An arginine on a helix of the target, an HdeA/HdeB family protein from Alphaproteobacteria, marked the site approached by this nanobody, placing a positive charge beside a stretch of hydrophobic side chains.

Target sequence: MKLVIAICCTTMLVTCQEAAAATPALSAVDFSTMSCEQFWQRTPASDRGPFLFWLSGYFGHKKSSPVLDPASFTEKTKALADYCAKQPGDNVLSAAEKAFSD

Starting nanobody: QWQLVESGGGLVQAGGSLRLSCTASGFTGDILTTGWYRQTAGNEREWVAFINGGGTTNYADSVKGRFTISRDNAKNTVYLQMNSLKPEDTAVYYCAADVIYVRRGLIQFAEYWGQGTPVTVSS

Computed backbone of the complex, before any changes:
């Protein structure tokens, strides 16, 4: 990491910082140990969408159904959000099973 | 433009009340959740409360019984009523919304954050 202070004036400080070169280690996600609170409040938004698609596919495979219907998926995602709002300590995989199973 | 704007922060004496507002504009689609978070200097953002599209609410243990989240759909506004304020409630308060929508048959997710409204509770 390199701290560069490019400055010319005592009334102004400009700091430039480069992020450390090291990349964080990748880790697996195990939904069977993740709570509703962890999923909805502590997971980055960029990950929640892909996780919802994964969970929908996981339960679709258990039903031997390769169909992704956008309207149905949206309704089930809203149901999962509602269930998790009421039960933030519950396991998200169990909650998703209820929401994404017919 | 998709925007969340907070208002209602300020300085208040301990035991006092404030009402925060979070007004959304430019949204299409369904709001999955809207929540309030807070952050003190040097700490991670802490979840405070949320309300989902169906109106279900929940709160962090530290604010239960003192804070109430509510929504006015006609105004696209979510409120956080903060009563019995304590000095430890001092923070910058942010609202955030998770949104799902369908565009050209594709499901899309978005998360929006406000810029924050500072709240100071003096002893």
């Amino acid at each position: 990491m390199k701290l560069v202070i490019a400055i010319c004036c005592t009334t102004m400080l400009v700091t430039c910082q480069e992020a450390a070169a090291a990349t964080p280690a990748l880790s697996a996600v195990d939904f069977s140990t993740m709570s509703c609170e962890q999923f909805w409040q502590r997971t980055p938004a960029s990950d929640r969408g892909p996780f919802l698609f994964w969970l929908s596919g996981y339960f679709g495979h258990k039903k031997s159904s390769p169909v992704l219907d956008p309207a149905s998926f949206t309704e089930k995602t809203k149901a999962l959000a509602d269930y998790c709002a009421k039960q933030p300590g519950d396991n998200v995989l169990s909650a998703a099973e209820k929401a994404f199973s017919d | 433009q998709w925007q969340l704007v907070e208002s209602g922060g300020g300085l208040v004496q301990a035991g006092g009340s404030l009402r925060l507002s979070c007004t959304a504009s430019g949204f299409t689609g369904d709001i999955l959740t809207t929540g309030w978070y807070r952050q003190t200097a040097g700490n991670e953002r802490e979840w405070v409360a949320f309300i989902n599209g169906g109106g279900t609410t929940n709160y962090a243990d530290s604010v239960k019984g003192r804070f109430t989240i509510s929504r006015d759909n006609a105004k696209n506004t979510v409120y956080l009523q903060m009563n019995s304020l304590k000095p430890e409630d001092t923070a910058v308060y942010y609202c955030a919304a998770d949104v799902i929508y369908v565009r050209r048959g594709l499901i899309q997710f978005a998360e929006y954050w406000g810029q924050g409204t500072p709240v100071t509770v003096s002893s």

All structures and effects on binding were computed in silico, not measured. Residues are numbered sequentially along each chain, without an antibody numbering scheme.

In the starting model, Asp98 and Glu111 of the nanobody's CDR3 formed salt bridges with that arginine, Arg48. The same loop laid Ile100, Val102, Ile107 and Phe109 over the surface around target Phe53, Pro70 and Phe73. CDR1 met target Trp40, Thr77 and Lys78, while CDR2 reached target Gln41, Asp82, Ala85 and Lys86.

## Variant 1: Ile107Tyr

Ile107Tyr, in CDR3, underperformed the starting design in silico. The isoleucine had nestled among target Phe53, Leu68, Pro70 and Phe73. A larger ring with a polar hydroxyl may have suited this hydrophobic patch poorly, but the variant could not be placed reliably enough to tell.

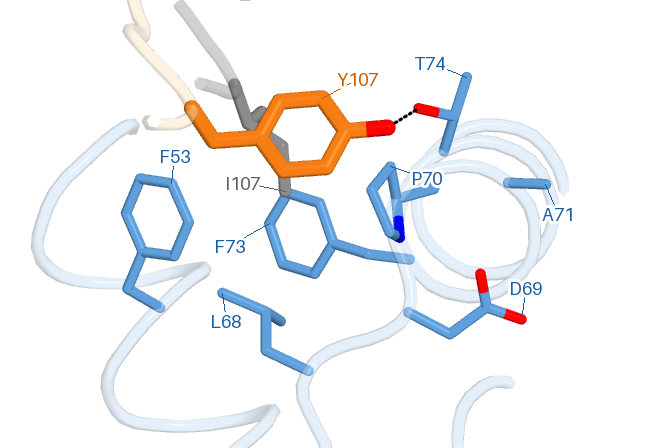
Ile107Tyr, with the old side chain in gray, the new one in orange, and target residues including Phe53, Leu68, Pro70 and Phe73 in blue. Here and below, any dashes link polar atoms that lie close in one sampled model; the text counts only contacts that most of the models share.

## Variant 2: Leu32Ile

With Leu32Ile in CDR1, the nanobody outperformed the start in silico and became the running best. Either side chain rested against target Trp40, Thr77 and Lys78, so the contact changes lay elsewhere. Binder Asp30 gained packing with target Thr74, and binder Thr33 with target Trp40, while binder Phe109 exchanged target Phe53 and Phe73 for Arg48. Branching closer to the backbone may have seated CDR1 more snugly.

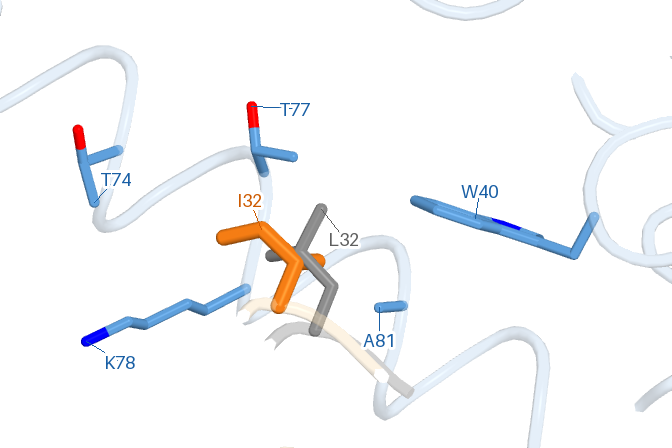
Leu32Ile beside target Trp40, Thr77 and Lys78.

## Variant 3: Ile31Tyr and Glu111Ile

Pairing Ile31Tyr in CDR1 with Glu111Ile in CDR3 gave a variant that underperformed the running best in silico. Binder Ile31 had only grazed target Lys78, whereas Glu111 had lain against target Ala45 and paired with Arg48. Losing that charge was a plausible cause, although the new pose was uncertain and the substitutions were not separated.

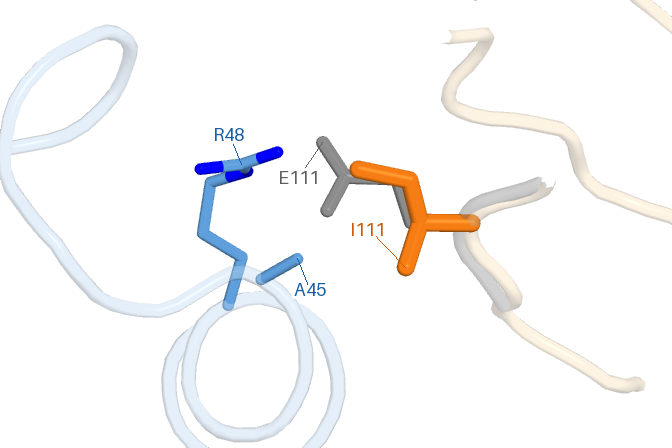
Glu111Ile with target Ala45 and Arg48.

## Variant 4: Phe50Ile

The CDR2 substitution Phe50Ile roughly matched the running best in silico and was not kept. The ring had covered target Gln41 and Ala85, while isoleucine scarcely reached Gln41. Binder Asn52, however, gained packing and a backbone hydrogen bond with target Ala81, which may have offset the loss.

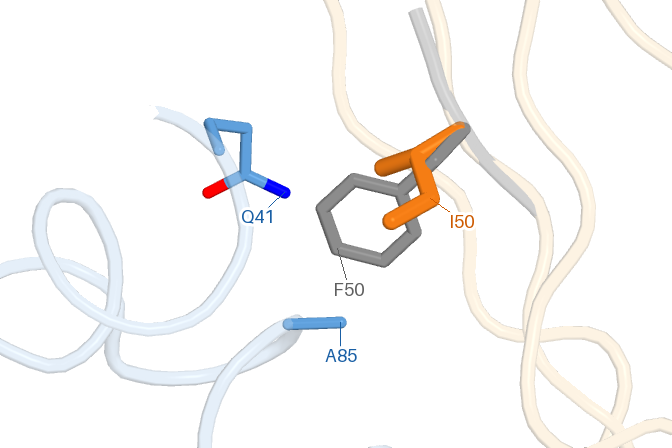
Phe50Ile near target Gln41 and Ala85.

## Variant 5: Glu111Leu

On its own, Glu111Leu in CDR3 underperformed the running best in silico. No dependable pose emerged, but leucine could not have retained the glutamate's salt bridge with target Arg48, even if it still touched Ala45. Together with variant 3, this suggested that hydrophobic bulk was a poor replacement for the carboxylate.

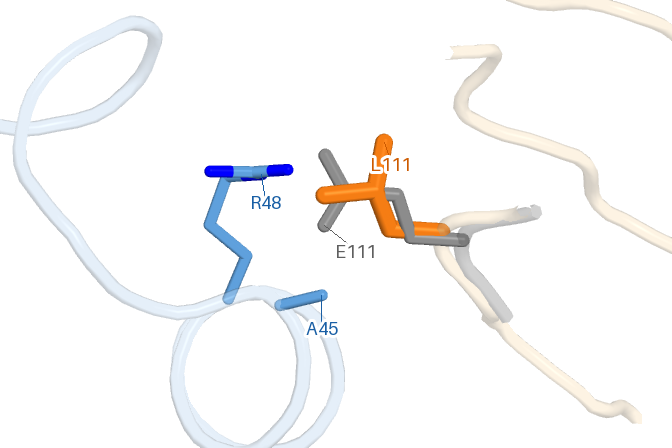
Glu111Leu laid onto the earlier design's pose, beside target Ala45 and Arg48.

## Variant 6: Thr56Ser

Thr56Ser, in CDR2, came out about level in silico, leaving the running best unchanged. Threonine had hydrogen-bonded to target Asp82 and leaned on Ala85 and Lys86; serine, lacking the methyl group, only brushed them. Binder Asn52 again picked up packing and a backbone hydrogen bond with target Ala81, possibly in compensation.

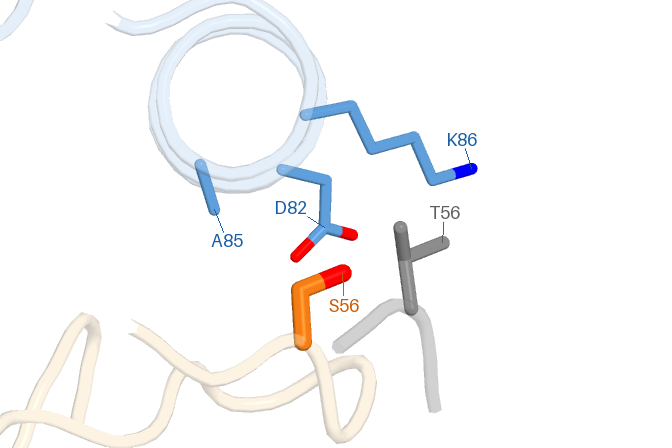
Thr56Ser alongside target Asp82, Ala85 and Lys86.

## Variant 7: Phe109Leu and Glu111Asp

The CDR3 pair Phe109Leu and Glu111Asp underperformed the running best in silico. Phenylalanine had contacted target Arg48, Gly49 and Leu52, whereas leucine met Gly49, Phe53 and Phe73. Aspartate stayed against target Ala45 but lost the salt bridge to Arg48, probably for lack of reach. Binder Ile32 also lost its packing with target Lys78. Either substitution could have been responsible for the decline.

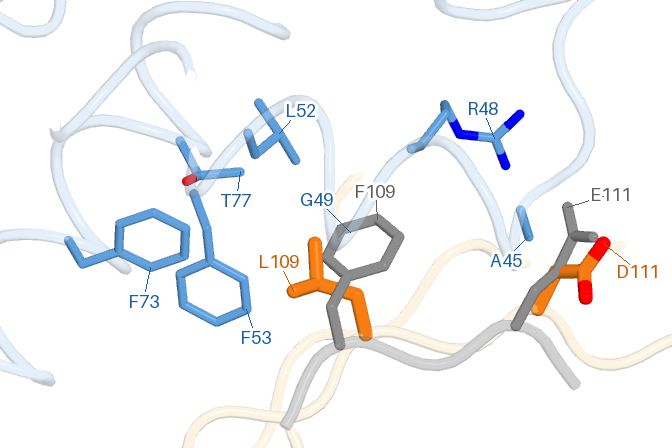
Phe109Leu and Glu111Asp among target Ala45, Arg48, Gly49, Leu52, Phe53 and Phe73.

## Variant 8: Phe109Ser

Carrying Phe109Ser in CDR3, the nanobody underperformed the running best by a wide margin in silico. The ring had spread across target Arg48, Gly49 and Leu52, where glycine leaves room for a broad side chain to approach the helix. A small, polar serine presumably left that surface uncovered, though the model gave no trustworthy placement.

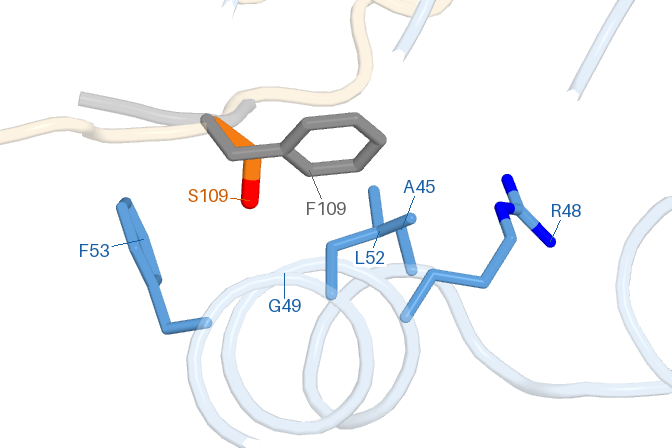
Phe109Ser superimposed on the earlier design's pose, with target Arg48, Gly49 and Leu52.

## Variant 9: Ile32Asn and Phe50Leu

Together, Ile32Asn in CDR1 and Phe50Leu in CDR2 greatly underperformed the running best in silico. The isoleucine had engaged target Trp40, Thr77 and Lys78, and the phenylalanine target Gln41 and Ala85; the new contacts could not be assigned with confidence. Because Phe50Ile had been tolerated, a polar amide beside the target's tryptophan was the likelier problem, but neither substitution was tried alone.

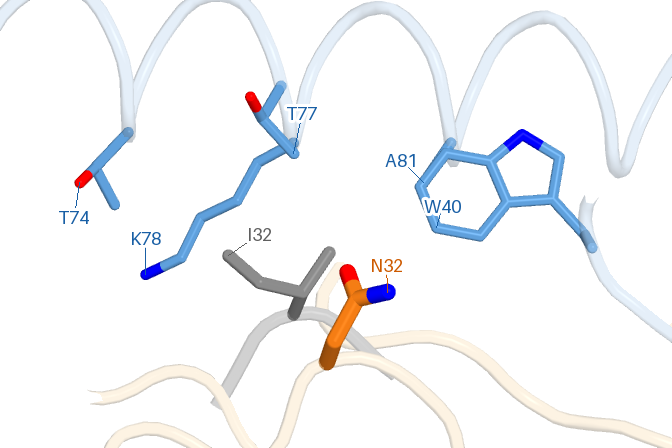
Ile32Asn near target Trp40, Thr77 and Lys78.

## Variant 10: Ile107Tyr with Ile32 present

Ile107Tyr, now made in the design carrying Ile32, heavily underperformed the running best in silico. The pose was again too uncertain to show what replaced the isoleucine's contacts with target Phe53, Leu68, Pro70 and Phe73. A setback in both backgrounds strengthened the inference that this patch preferred a compact, nonpolar side chain.

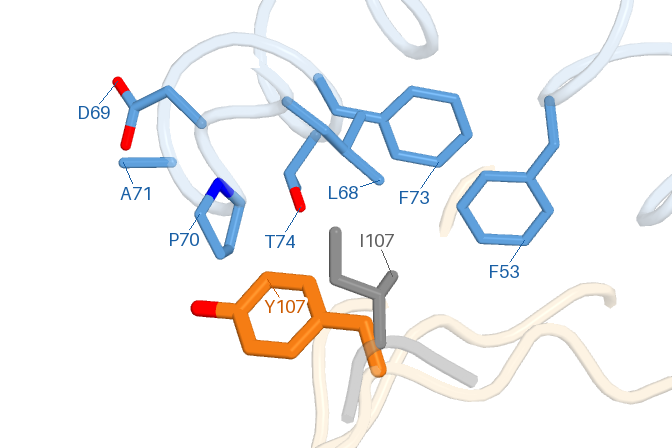
Ile107Tyr with target Phe53, Leu68, Pro70 and Phe73.

## Variant 11: Asn52Ser

In CDR2, Asn52Ser far outperformed the running best in silico and was carried forward with Ile32. Serine sat against target Asp82 and hydrogen-bonded to it, as asparagine had, and binder Phe50 gained contact with target Trp40. The shorter side chain may have let CDR2 settle closer, although so modest a change in contacts did not fully explain the size of the gain.

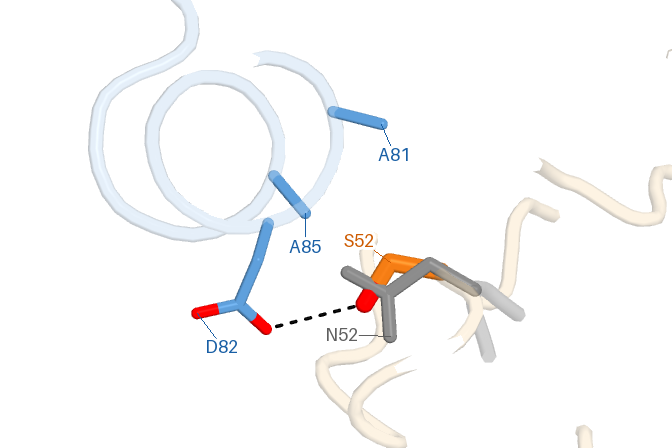
Asn52Ser beside target Ala81, Asp82 and Ala85.

## Variant 12: Thr33Ser and Asp98Gly

A variant combining Thr33Ser in CDR1 and Asp98Gly in CDR3 underperformed the running best in silico. Threonine's packing against target Trp40 dwindled to a marginal contact, and glycine gave up the aspartate's salt bridge with target Arg48. Binder Val102 also came away from target Pro70. Any of these losses, or added loop flexibility from glycine, could have contributed.

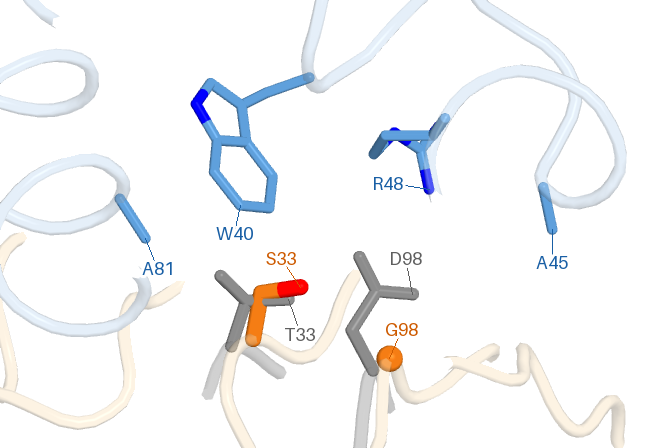
Thr33Ser and Asp98Gly with target Trp40 and Arg48.

## Variant 13: Ile31Thr and Asp98Glu

Ile31Thr in CDR1, made with Asp98Glu in CDR3, underperformed the running best in silico. Binder position 31 still only skimmed target Lys78, and glutamate preserved the salt bridge to target Arg48. Elsewhere, binder Phe109 gained target Phe53 and Phe73, but binder Ile32, Phe50 and Ile100 lost their packing with target Lys78, Trp40 and Thr77, respectively. The longer acid may have shifted the interface, though an effect of the threonine could not be excluded.

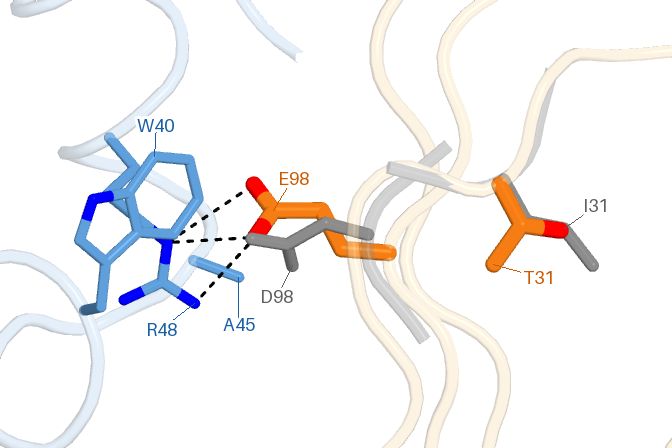
Asp98Glu and Ile31Thr with target Trp40, Ala45 and Arg48.

## Variant 14: Gly55Lys and Thr56Ser

The adjacent CDR2 substitutions Gly55Lys and Thr56Ser outperformed the running best in silico, and both were kept. Lysine, like the glycine before it, made only glancing contact with target Asp82. Serine packed against target Asp82 and Lys86, without threonine's hydrogen bond to Asp82 or its contact with Ala85.

These contacts offered no clear explanation, though a longer-range attraction between lysine and the target's aspartate was possible. Thr56Ser alone had been neutral, but that was before Asn52Ser, so the gain could be assigned only to the pair.

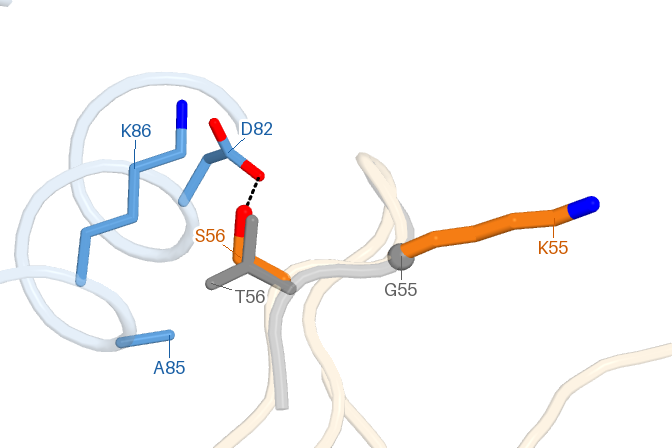
Gly55Lys and Thr56Ser near target Asp82, Ala85 and Lys86.

## Variant 15: Gly54Lys and Ile107Arg

With Gly54Lys in CDR2 and Ile107Arg in CDR3, the design severely underperformed the running best in silico. Lysine lay against target Asp82, which glycine had hardly reached. Arginine kept the isoleucine's contact with target Pro70 but lost Phe53, Leu68 and Phe73. Putting a charge on that hydrophobic patch seemed the more probable cause, although the lysine's effect was not isolated.

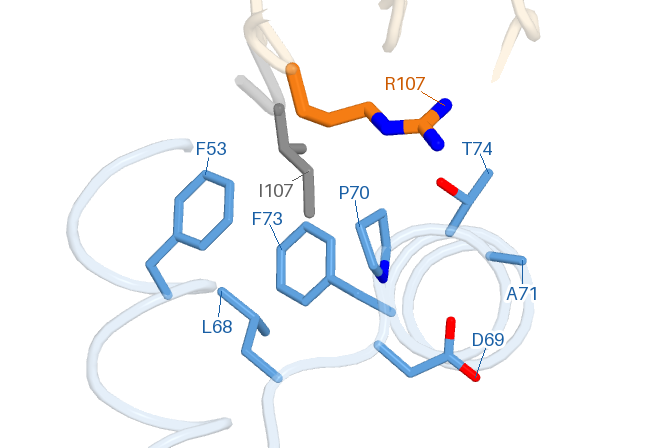
Ile107Arg with target Phe53, Leu68, Pro70 and Phe73.

## Variant 16: Ile32His

The CDR1 substitution Ile32His underperformed the running best sharply in silico. Histidine retained contact with target Trp40, Thr77 and Lys78, added Ala81, and hydrogen-bonded to the backbone of Thr77, while binder Ile100 lost target Phe73. The contacts alone did not account for so large a drop. Burying a polar ring may have cost more than the hydrogen bond returned.

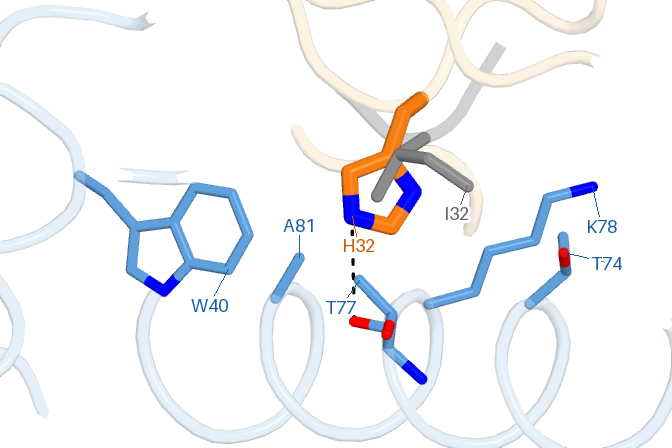
Ile32His among target Trp40, Thr77, Lys78 and Ala81.

## The best design overall

Variant 14 ranked highest, carrying Leu32Ile, Asn52Ser, Gly55Lys and Thr56Ser. It far outperformed the starting nanobody in silico, and its interface was predicted with moderate confidence.

Final sequence: QWQLVESGGGLVQAGGSLRLSCTASGFTGDIITTGWYRQTAGNEREWVAFISGGKSTNYADSVKGRFTISRDNAKNTVYLQMNSLKPEDTAVYYCAADVIYVRRGLIQFAEYWGQGTPVTVSS

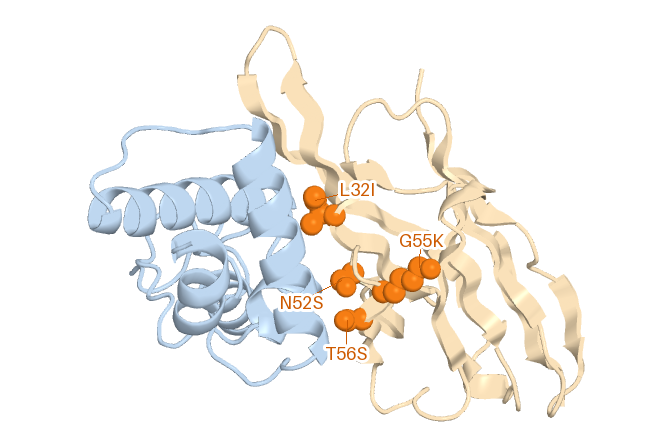
The whole final complex, with the target in pale blue, the binder in pale orange, and side chains that differ from the start as orange spheres.

## What this target wants from a binder

The predictions favored a CDR3 that supplied both hydrophobic cover and negative charge. Binder Ile107 occupied the patch formed by target Phe53, Leu68, Pro70 and Phe73, with binder Ile100 alongside, and binder Phe109 laid its ring over the helix at target Gly49. Target Arg48 was best served by aspartate at binder position 98 and glutamate at 111. Length may have mattered as well as charge, although each acid was swapped for the other only in a paired substitution.

In CDR1, the predictions favored isoleucine at position 32, against target Trp40, Thr77 and Lys78, with binder Asp30 pairing with that lysine. In CDR2, they favored a small hydrogen-bonding serine at 52 facing target Asp82, together with the binder's Lys55 and Ser56 combination. Binder position 50 tolerated isoleucine.

For predicted binding, the changes to avoid were tyrosine or, probably, a charge at binder position 107, a small polar residue at 109, polar side chains at 32, and any that gave up a salt bridge to target Arg48.